# A Dabb family protein and an 83-residue minibinder: reading the interface one substitution at a time

Our target is a Dabb family protein from Microbacteriaceae, and the sequence shown may be one domain of it. Dabb is short for dimeric alpha/beta barrel, a small fold of helices packed against a sheet.

The target sequence: MLKHIVTWKMNGETAADRAQQAGEVAAALRGMEGKIPQLKHLEVHVNELDGYDNWDVALITEFADADALAEYVVHPAHQEVVSIVKARSAGRAGVDATV

The minibinder we begin with: ESLKDRLIRQLEDLMRDSDDYEMAYAMRLLFRYFADSKTKTKSDAKGKTKANAKRAIEIILKLAGDDDRYREAVRIIKEAVKE

Everything here, structures and outcomes alike, is a model's prediction, and no experiment has tested it.

The site lies mostly on the target's helices. Ala66, Leu69, Ala70, Val73 and Val74 offer small, greasy surface. Asp67 and Glu71 add negative charge, Lys86 adds positive charge, and Gln79 is polar. His4, Arg92 and Asp96 come in from the strands.

The starting binder meets this site with two helices. From helix 2, Tyr21, Glu22, Tyr25, Arg28, Leu29 and Arg32 face the target; from helix 3, Arg55 and Ile59 do. Asp20, in the loop just before helix 2, pairs with the target's Lys86. Each mutant is compared with the best design so far, and its substitutions are carried forward only if it takes that place.

## p.Arg28Gln, p.Arg32Gln and p.Ala56Gly

Two substitutions fall on helix 2 of the binder. Arg28 rests against the target's Ala66 and forms a salt bridge with Asp67; Arg32 forms another with the same Asp67. The third is on helix 3, where Ala56 only grazes Val74.

Computed binding drops steeply, and the starting design stays in front. The model no longer settles on a clear placement, so there are no new contacts to read. A likely factor is charge: glutamine is neutral and cannot form a salt bridge with Asp67. The glycine comes along too, so its share is unknown.

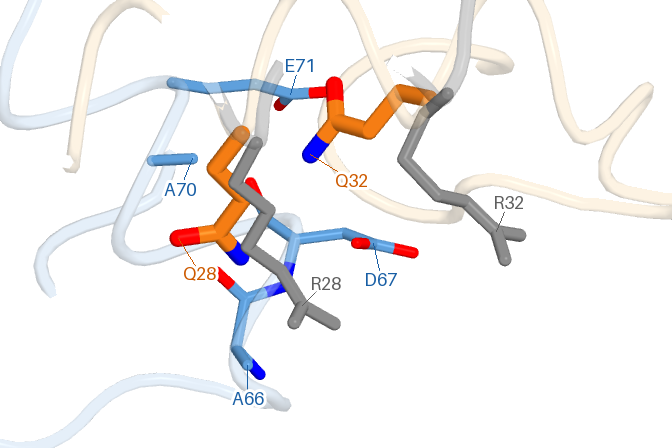
Binder substitutions p.Arg28Gln and p.Arg32Gln laid onto the earlier design's pose, with the old side chains gray, the new ones orange, and the target's Ala66, Asp67, Ala70 and Glu71 blue. Dashes in these pictures mark polar contacts in a single prediction; the text goes by what most predictions agree on, which may be fewer bonds.

## p.Asp20Ser and p.Ala56Pro

Now the loop residue Asp20, which holds a salt bridge to the target's Lys86, becomes serine. On helix 3, Ala56, lightly touching Val74, becomes proline.

This mutant's computed binding goes down, and the starting design remains the best design so far. Again the binder has no clear placement. Serine gives up the negative charge that faces Lys86, and proline fits poorly inside a helix; either could plausibly contribute, and the pair cannot be separated.

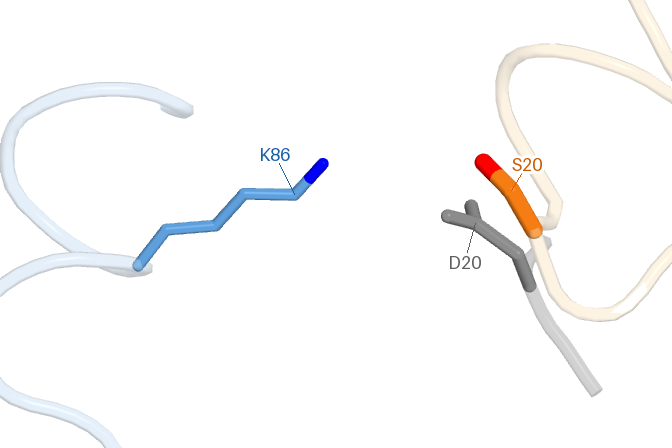
Binder substitution p.Asp20Ser beside the target's Lys86.

## p.Glu22Arg, p.Arg32Tyr and p.Arg55Met

Glu22, on helix 2, makes a hydrogen bond to the target's Gln79 and a salt bridge with Lys86. Arg32 pairs with Asp67. Arg55, on helix 3, lies against Val74 and Pro76. All three change together.

Down goes computed binding, by a large margin, and nothing is carried forward. No trustworthy contacts emerge for the new side chains. Charge offers a reasonable inference: arginine at 22 brings a positive group toward the positive Lys86, while tyrosine at 32 no longer offers a charge to Asp67.

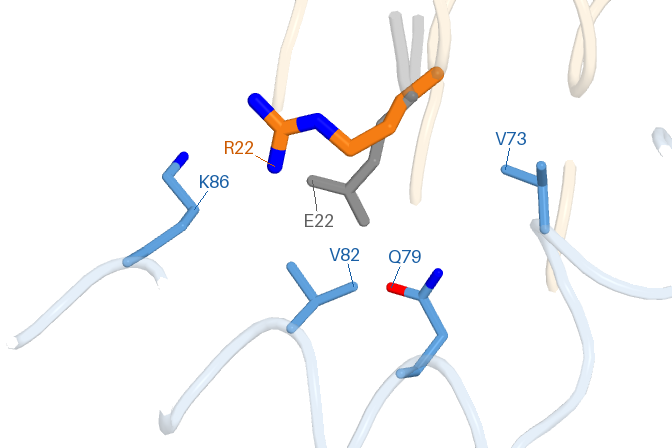
Binder substitution p.Glu22Arg near the target's Val73, Gln79, Val82 and Lys86.

## p.Tyr21Phe and p.Arg32Lys

Both substitutions are on helix 2, and both are modest. Tyr21 sits against the target's Arg92, and losing its hydroxyl leaves a plain aromatic ring. Arg32 pairs with Asp67, and lysine keeps the positive charge.

Computed binding goes up, and this mutant becomes the best design so far. Phe21 now touches His78 as well as Arg92. Lys32 keeps the salt bridge and also rests against Asp67. Elsewhere, the binder's Lys62 gains a hydrogen bond to Gln79. The gain probably reflects keeping both the ring and the charge, though we can't say which substitution matters more.

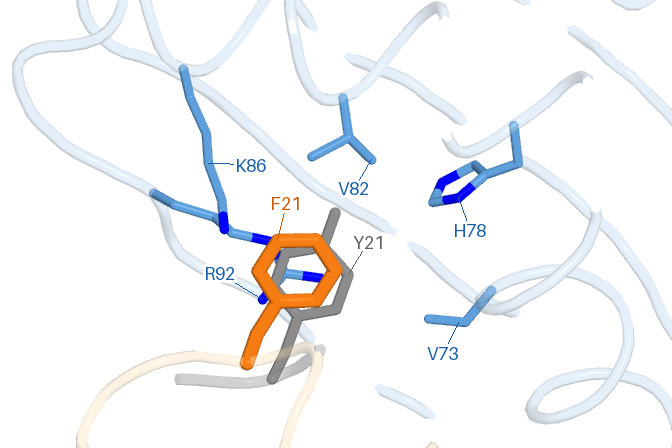
Binder substitution p.Tyr21Phe with the target's Val73, His78, Val82, Lys86 and Arg92.

## p.Asp17Val, p.Tyr25Gln, p.Leu29Val and p.Ile76Leu

Here two substitutions are at the interface and two are away from it. On helix 2, Tyr25 covers the target's Leu69, Ala70 and Val73 and hydrogen-bonds to Asp96, while Leu29 lies against Ala70, Glu71 and Val74. Asp17 on helix 1 and Ile76 on helix 4 touch nothing on the target.

Computed binding rises once more, and all four substitutions are carried forward. Yet the direct contacts shrink: Gln25 keeps Ala70 and Val73 only, and Val29 keeps Ala70 and Val74. The binder's Asn52 and Lys62 each lose a hydrogen bond, to Glu71 and Gln79. In exchange, Phe21 now reaches His4, Leu69 and Val73. Perhaps the smaller side chain at 29 and the non-aromatic one at 25 leave Phe21 more room, but the contacts alone don't settle it.

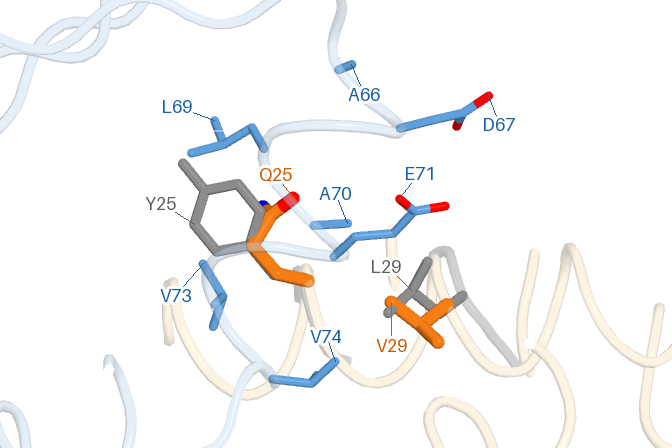
Binder substitutions p.Tyr25Gln and p.Leu29Val against the target's Ala66, Asp67, Leu69, Ala70, Glu71, Val73 and Val74.

## p.Arg28Trp, p.Arg55Leu and p.Ala56Ile

In the best design so far, Arg28 lies along the target's Ala66 and Ala70 and keeps its salt bridge with Asp67. Arg55 touches Val74 and Pro76, and its side chain hydrogen-bonds to the backbone of Val74. Ala56 still only brushes Val74. Each gives way to a larger or greasier residue, or both.

The result is a large fall in computed binding, so the previous design holds its place. The model offers no dependable placement. Tryptophan is bulky and uncharged, so it probably serves poorly beside Asp67, but the two helix 3 substitutions may share the blame.

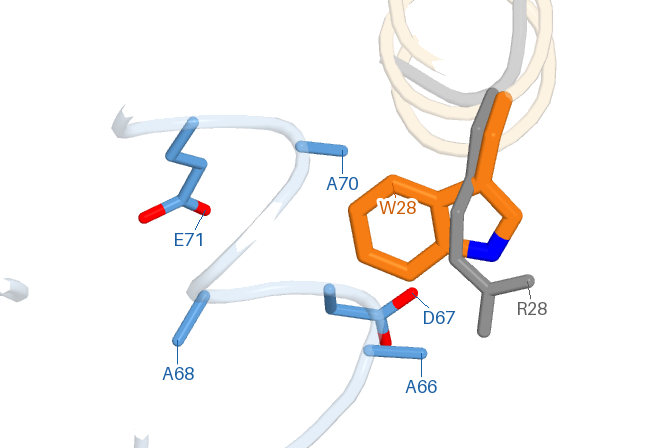
Binder substitution p.Arg28Trp laid onto the earlier design's pose, near the target's Ala66, Asp67, Ala68, Ala70 and Glu71.

## p.Phe21Trp, p.Glu22Gly and p.Arg55Tyr

Phe21 touches four target residues: His4, Leu69, Val73 and Arg92. Glu22 bonds to Gln79 and Lys86, and Arg55 holds Val74 and Pro76 as before.

With these three substitutions, computed binding goes down, and none is kept. This time the contacts can be read. Trp21 retains His4, Leu69 and Val73 but leaves Arg92. Gly22 merely brushes Val73. Tyr55 stays on Val74 and Pro76 without the hydrogen bond, and Val29 picks up Glu71. The clearest loss is probably at 22, where glycine has no side chain to answer Lys86.

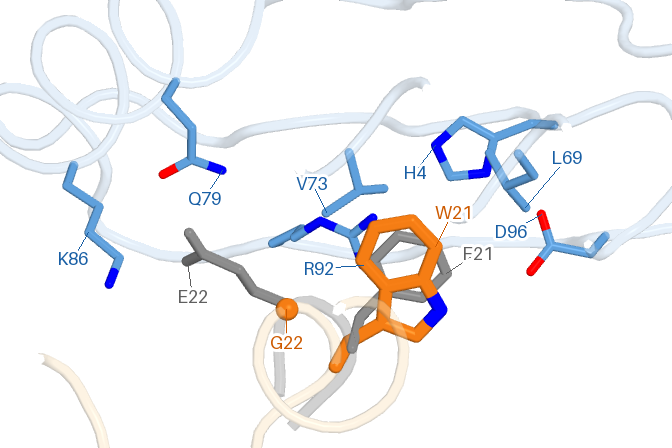
Binder substitutions p.Phe21Trp and p.Glu22Gly with the target's His4, Leu69, Val73, Gln79, Lys86, Arg92 and Asp96.

## p.Val29Pro, p.Lys32Arg and p.Ile59Tyr

Val29, in helix 2, rests on the target's Ala70 and Val74. Lys32 pairs with Asp67. Ile59, on helix 3, sits against Val74 and Gln79.

Computed binding falls far, and the best design so far is unchanged. No reliable contacts can be assigned. Arginine at 32 is what the starting design carried, so it is a less likely culprit than proline, which tends to disrupt a helix. Tyrosine at 59 remains a possible cause as well.

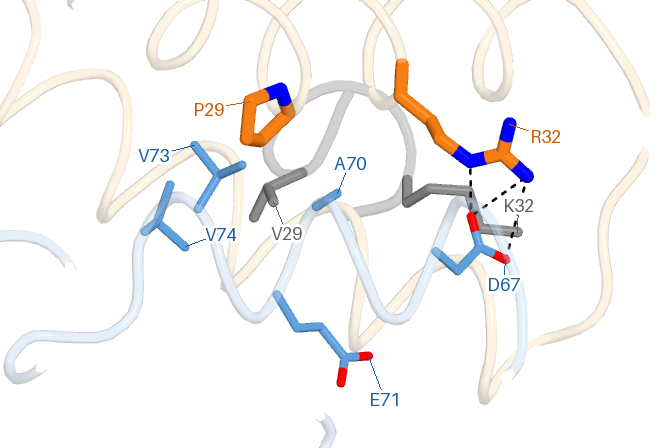
Binder substitutions p.Val29Pro and p.Lys32Arg near the target's Asp67, Ala70, Glu71, Val73 and Val74.

## p.Arg55Asn, p.Lys62Arg and p.Ala73Val

On helix 3, Arg55 touches the target's Val74 and Pro76 and hydrogen-bonds to the backbone of Val74. Lys62, also on helix 3, currently has no lasting contact with the target, and neither does the binder's own Ala73 on helix 4.

Up goes computed binding, and this mutant takes over as the best design so far. Asn55 keeps only Val74, so position 55 gives up contacts. Arg62, however, hydrogen-bonds to the target's Gln79. That new bond may help offset the loss, but the three substitutions arrive together and none can claim the gain.

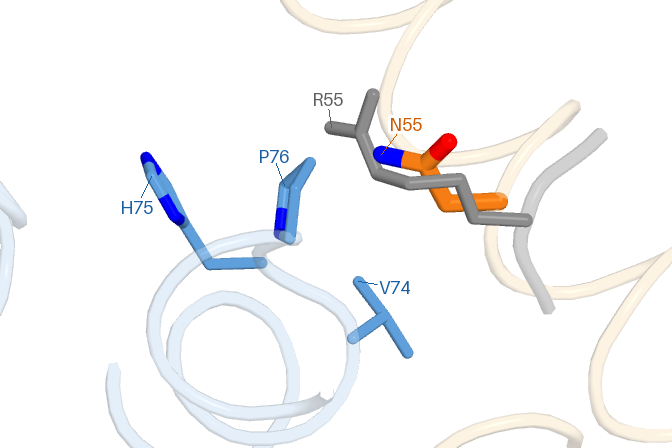
Binder substitution p.Arg55Asn by the target's Val74, His75 and Pro76.

## p.Phe21Tyr, p.Glu22Tyr, p.Gln25Leu and p.Ala45Lys

Three neighbors on helix 2 change at once. Phe21 covers His4, Leu69, Val73 and Arg92; Glu22 bonds to Gln79 and Lys86; Gln25 lies on Ala70 and Val73. Ala45, in a loop, is clear of the target.

This mutant loses a great deal of computed binding and is set aside. Tyr21 keeps His4 and gains a hydrogen bond to Asp96, but leaves its other three partners. Tyr22 leans on Val73, Val82 and Lys86. Leu25 touches just what Gln25 did, and Lys45 touches nothing. One likely cost is the missing negative charge at 22, opposite Lys86.

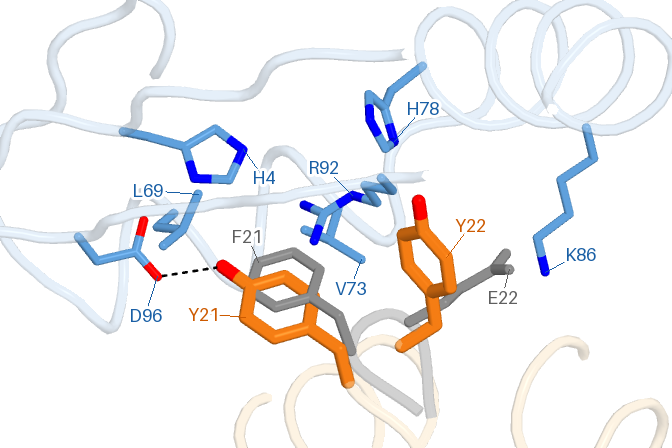
Binder substitutions p.Phe21Tyr and p.Glu22Tyr around the target's His4, Leu69, Val73, His78, Lys86, Arg92 and Asp96.

## p.Phe34Tyr and p.Ala51Gln

Phe34 is on helix 2 and Ala51 on helix 3. Neither touches the target.

Computed binding stays about level, so the best design so far is kept. Tyr34 and Gln51 make no target contact either, which fits the flat result.

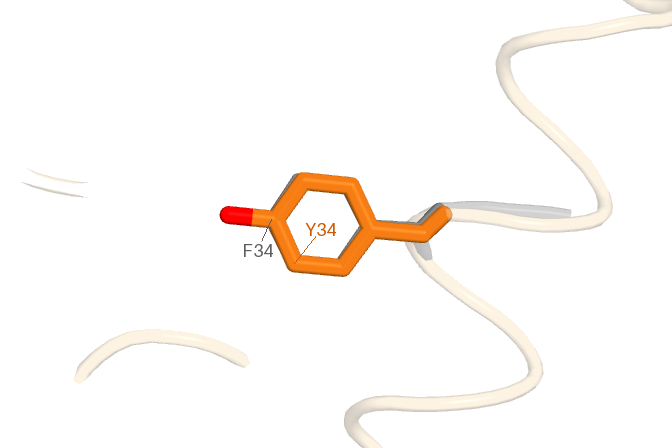
Binder substitution p.Phe34Tyr, with no target residue close enough to be drawn.

## p.Glu22Asp, p.Ala51Gln and p.Val81Gln

Glu22, with its bonds to Gln79 and Lys86, becomes the shorter aspartate. Ala51 on helix 3 and Val81 on helix 4 are both off the interface.

There is almost no movement in computed binding, and the earlier design stays. Asp22 keeps the hydrogen bond to Gln79 and touches Val73, while the binder's Asp20 takes up the salt bridge with Lys86. Negative charge therefore still faces that lysine, which may be why little changes.

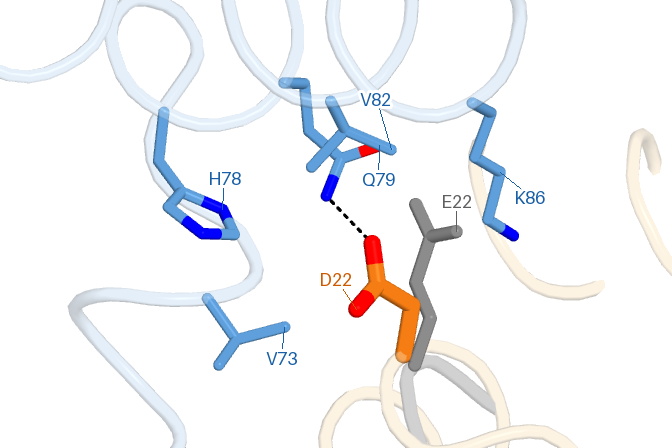
Binder substitution p.Glu22Asp with the target's Val73, His78, Gln79, Val82 and Lys86.

## p.Glu22Arg, p.Gln25Lys and p.Ala26Met

All three are on helix 2. Glu22 bonds to Gln79 and Lys86, Gln25 rests on Ala70 and Val73, and Ala26 just meets Val74.

Computed binding plunges, and the mutant is dropped. Its placement is too uncertain for contacts to be read. Arginine at 22 again sets positive against positive at Lys86, a probable contributor; the lysine and methionine are not tested apart from it.

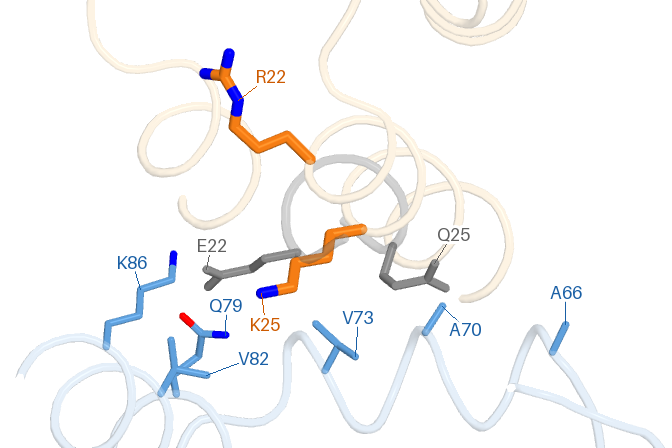
Binder substitutions p.Gln25Lys and p.Glu22Arg laid onto the earlier design's pose, near the target's Ala66, Ala70, Val73, Gln79, Val82 and Lys86.

## p.Phe21Met, p.Asn52Ala and p.Leu63Arg

Phe21 still covers His4, Leu69, Val73 and Arg92. On helix 3, Asn52 rests against Val74, and Leu63 comes only marginally near Lys86.

Computed binding goes down, and the best design so far survives. Met21 holds Val73 and Arg92 but not His4 or Leu69. Ala52 has only a faint touch on Val74. Arg63 sits close to Lys86, and Glu22 loses its salt bridge with that lysine. Like charges repel, so Arg63 is a plausible part of the problem, alongside the lost ring at 21.

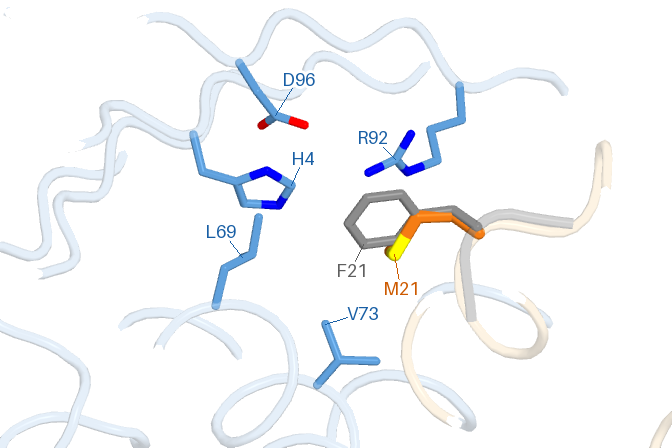
Binder substitution p.Phe21Met with the target's His4, Leu69, Val73, Arg92 and Asp96.

## p.Glu22Asp, p.Asp44Ala and p.Lys50Arg

Glu22 has its usual partners, Gln79 and Lys86. Asp44, in a loop, and Lys50, on helix 3, have none on the target.

Computed binding holds roughly steady, and no substitution is carried forward. Asp22 now touches only Val73, with neither of the old bonds. The contacts alone would suggest a loss; perhaps keeping a negative charge in the neighborhood of Lys86 is enough.

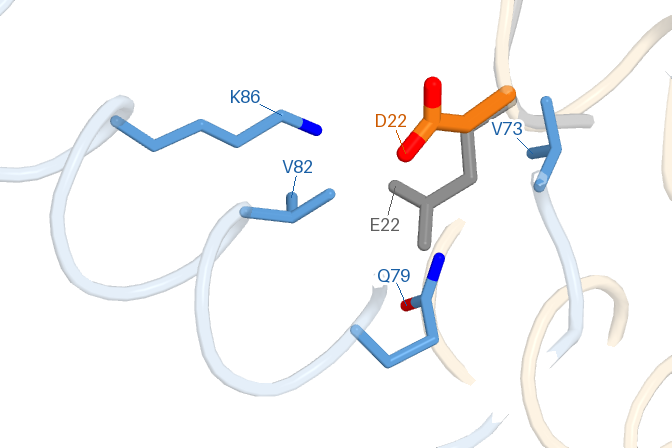
Binder substitution p.Glu22Asp with the target's Val73, Gln79, Val82 and Lys86.

## p.Phe21Tyr, p.Ala26Met and p.Asn55Trp

Phe21 has its four partners, Ala26 lightly meets Val74, and Asn55 rests on Val74.

The fall in computed binding is large, and the best design so far stands. Tyr21 keeps His4 and hydrogen-bonds to Asp96, losing Leu69, Val73 and Arg92. Met26 presses on Val74, Trp55 shifts to Pro76, and Arg62 loses its bond to Gln79. The added bulk at 26 and 55 may disturb the fit, but the three effects can't be untangled.

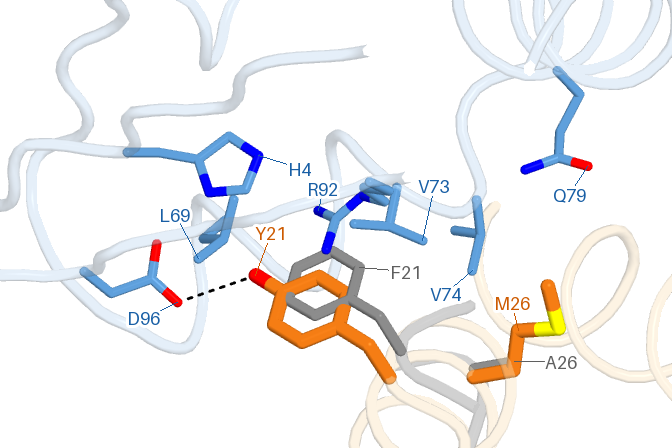
Binder substitutions p.Phe21Tyr and p.Ala26Met around the target's His4, Leu69, Val73, Val74, Gln79, Arg92 and Asp96.

## The design that stands at the end

The overall best is the mutant that brought in p.Arg55Asn, p.Lys62Arg and p.Ala73Val, on top of the two earlier sets of accepted substitutions. Its computed binding is far above that of the starting design, and the model places its interface clearly.

The final sequence: ESLKDRLIRQLEDLMRVSDDFEMAQAMRVLFKYFADSKTKTKSDAKGKTKANAKNAIEIILRLAGDDDRYREVVRLIKEAVKE

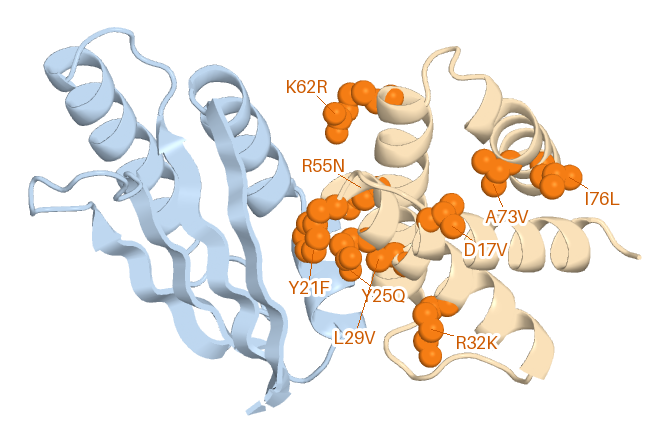
The whole final complex, with the target pale blue, the binder pale orange, and the side chains that differ from the start shown as orange spheres.

## What this target wants from a binder

The predictions favor a binder that answers the target's charges and stays compact over its small helical residues. At binder position 21, they favor phenylalanine, spread over His4, Leu69, Val73 and Arg92. Tyrosine, tryptophan and methionine all appear in mutants that lose ground, though always with other substitutions.

Position 22 wants a negative charge near Lys86. Aspartate holds level twice, while arginine, glycine and tyrosine occur only in mutants that fall. Extra positive charge near that lysine, as at 63, looks unwise.

Positions 28 and 32 favor positive charge facing Asp67. Arginine serves at 28; at 32 lysine is the accepted choice, and arginine also works in the starting design. The uncharged replacements all sit in losing mutants.

Between these, glutamine at 25 and valine at 29 suit the surface of Ala70 and its neighbors. On helix 3, the best design has asparagine at 52 and 55 and isoleucine at 59, all meeting Val74, with arginine at 62 reaching Gln79. Larger residues at 55 do not help in the combinations tried, and alanine looks the safest choice at 26 and 56. Proline within either interface helix is best avoided.

Most of these lessons come from substitutions made together, so they are leanings, not proofs. Testing them singly would show which ones hold.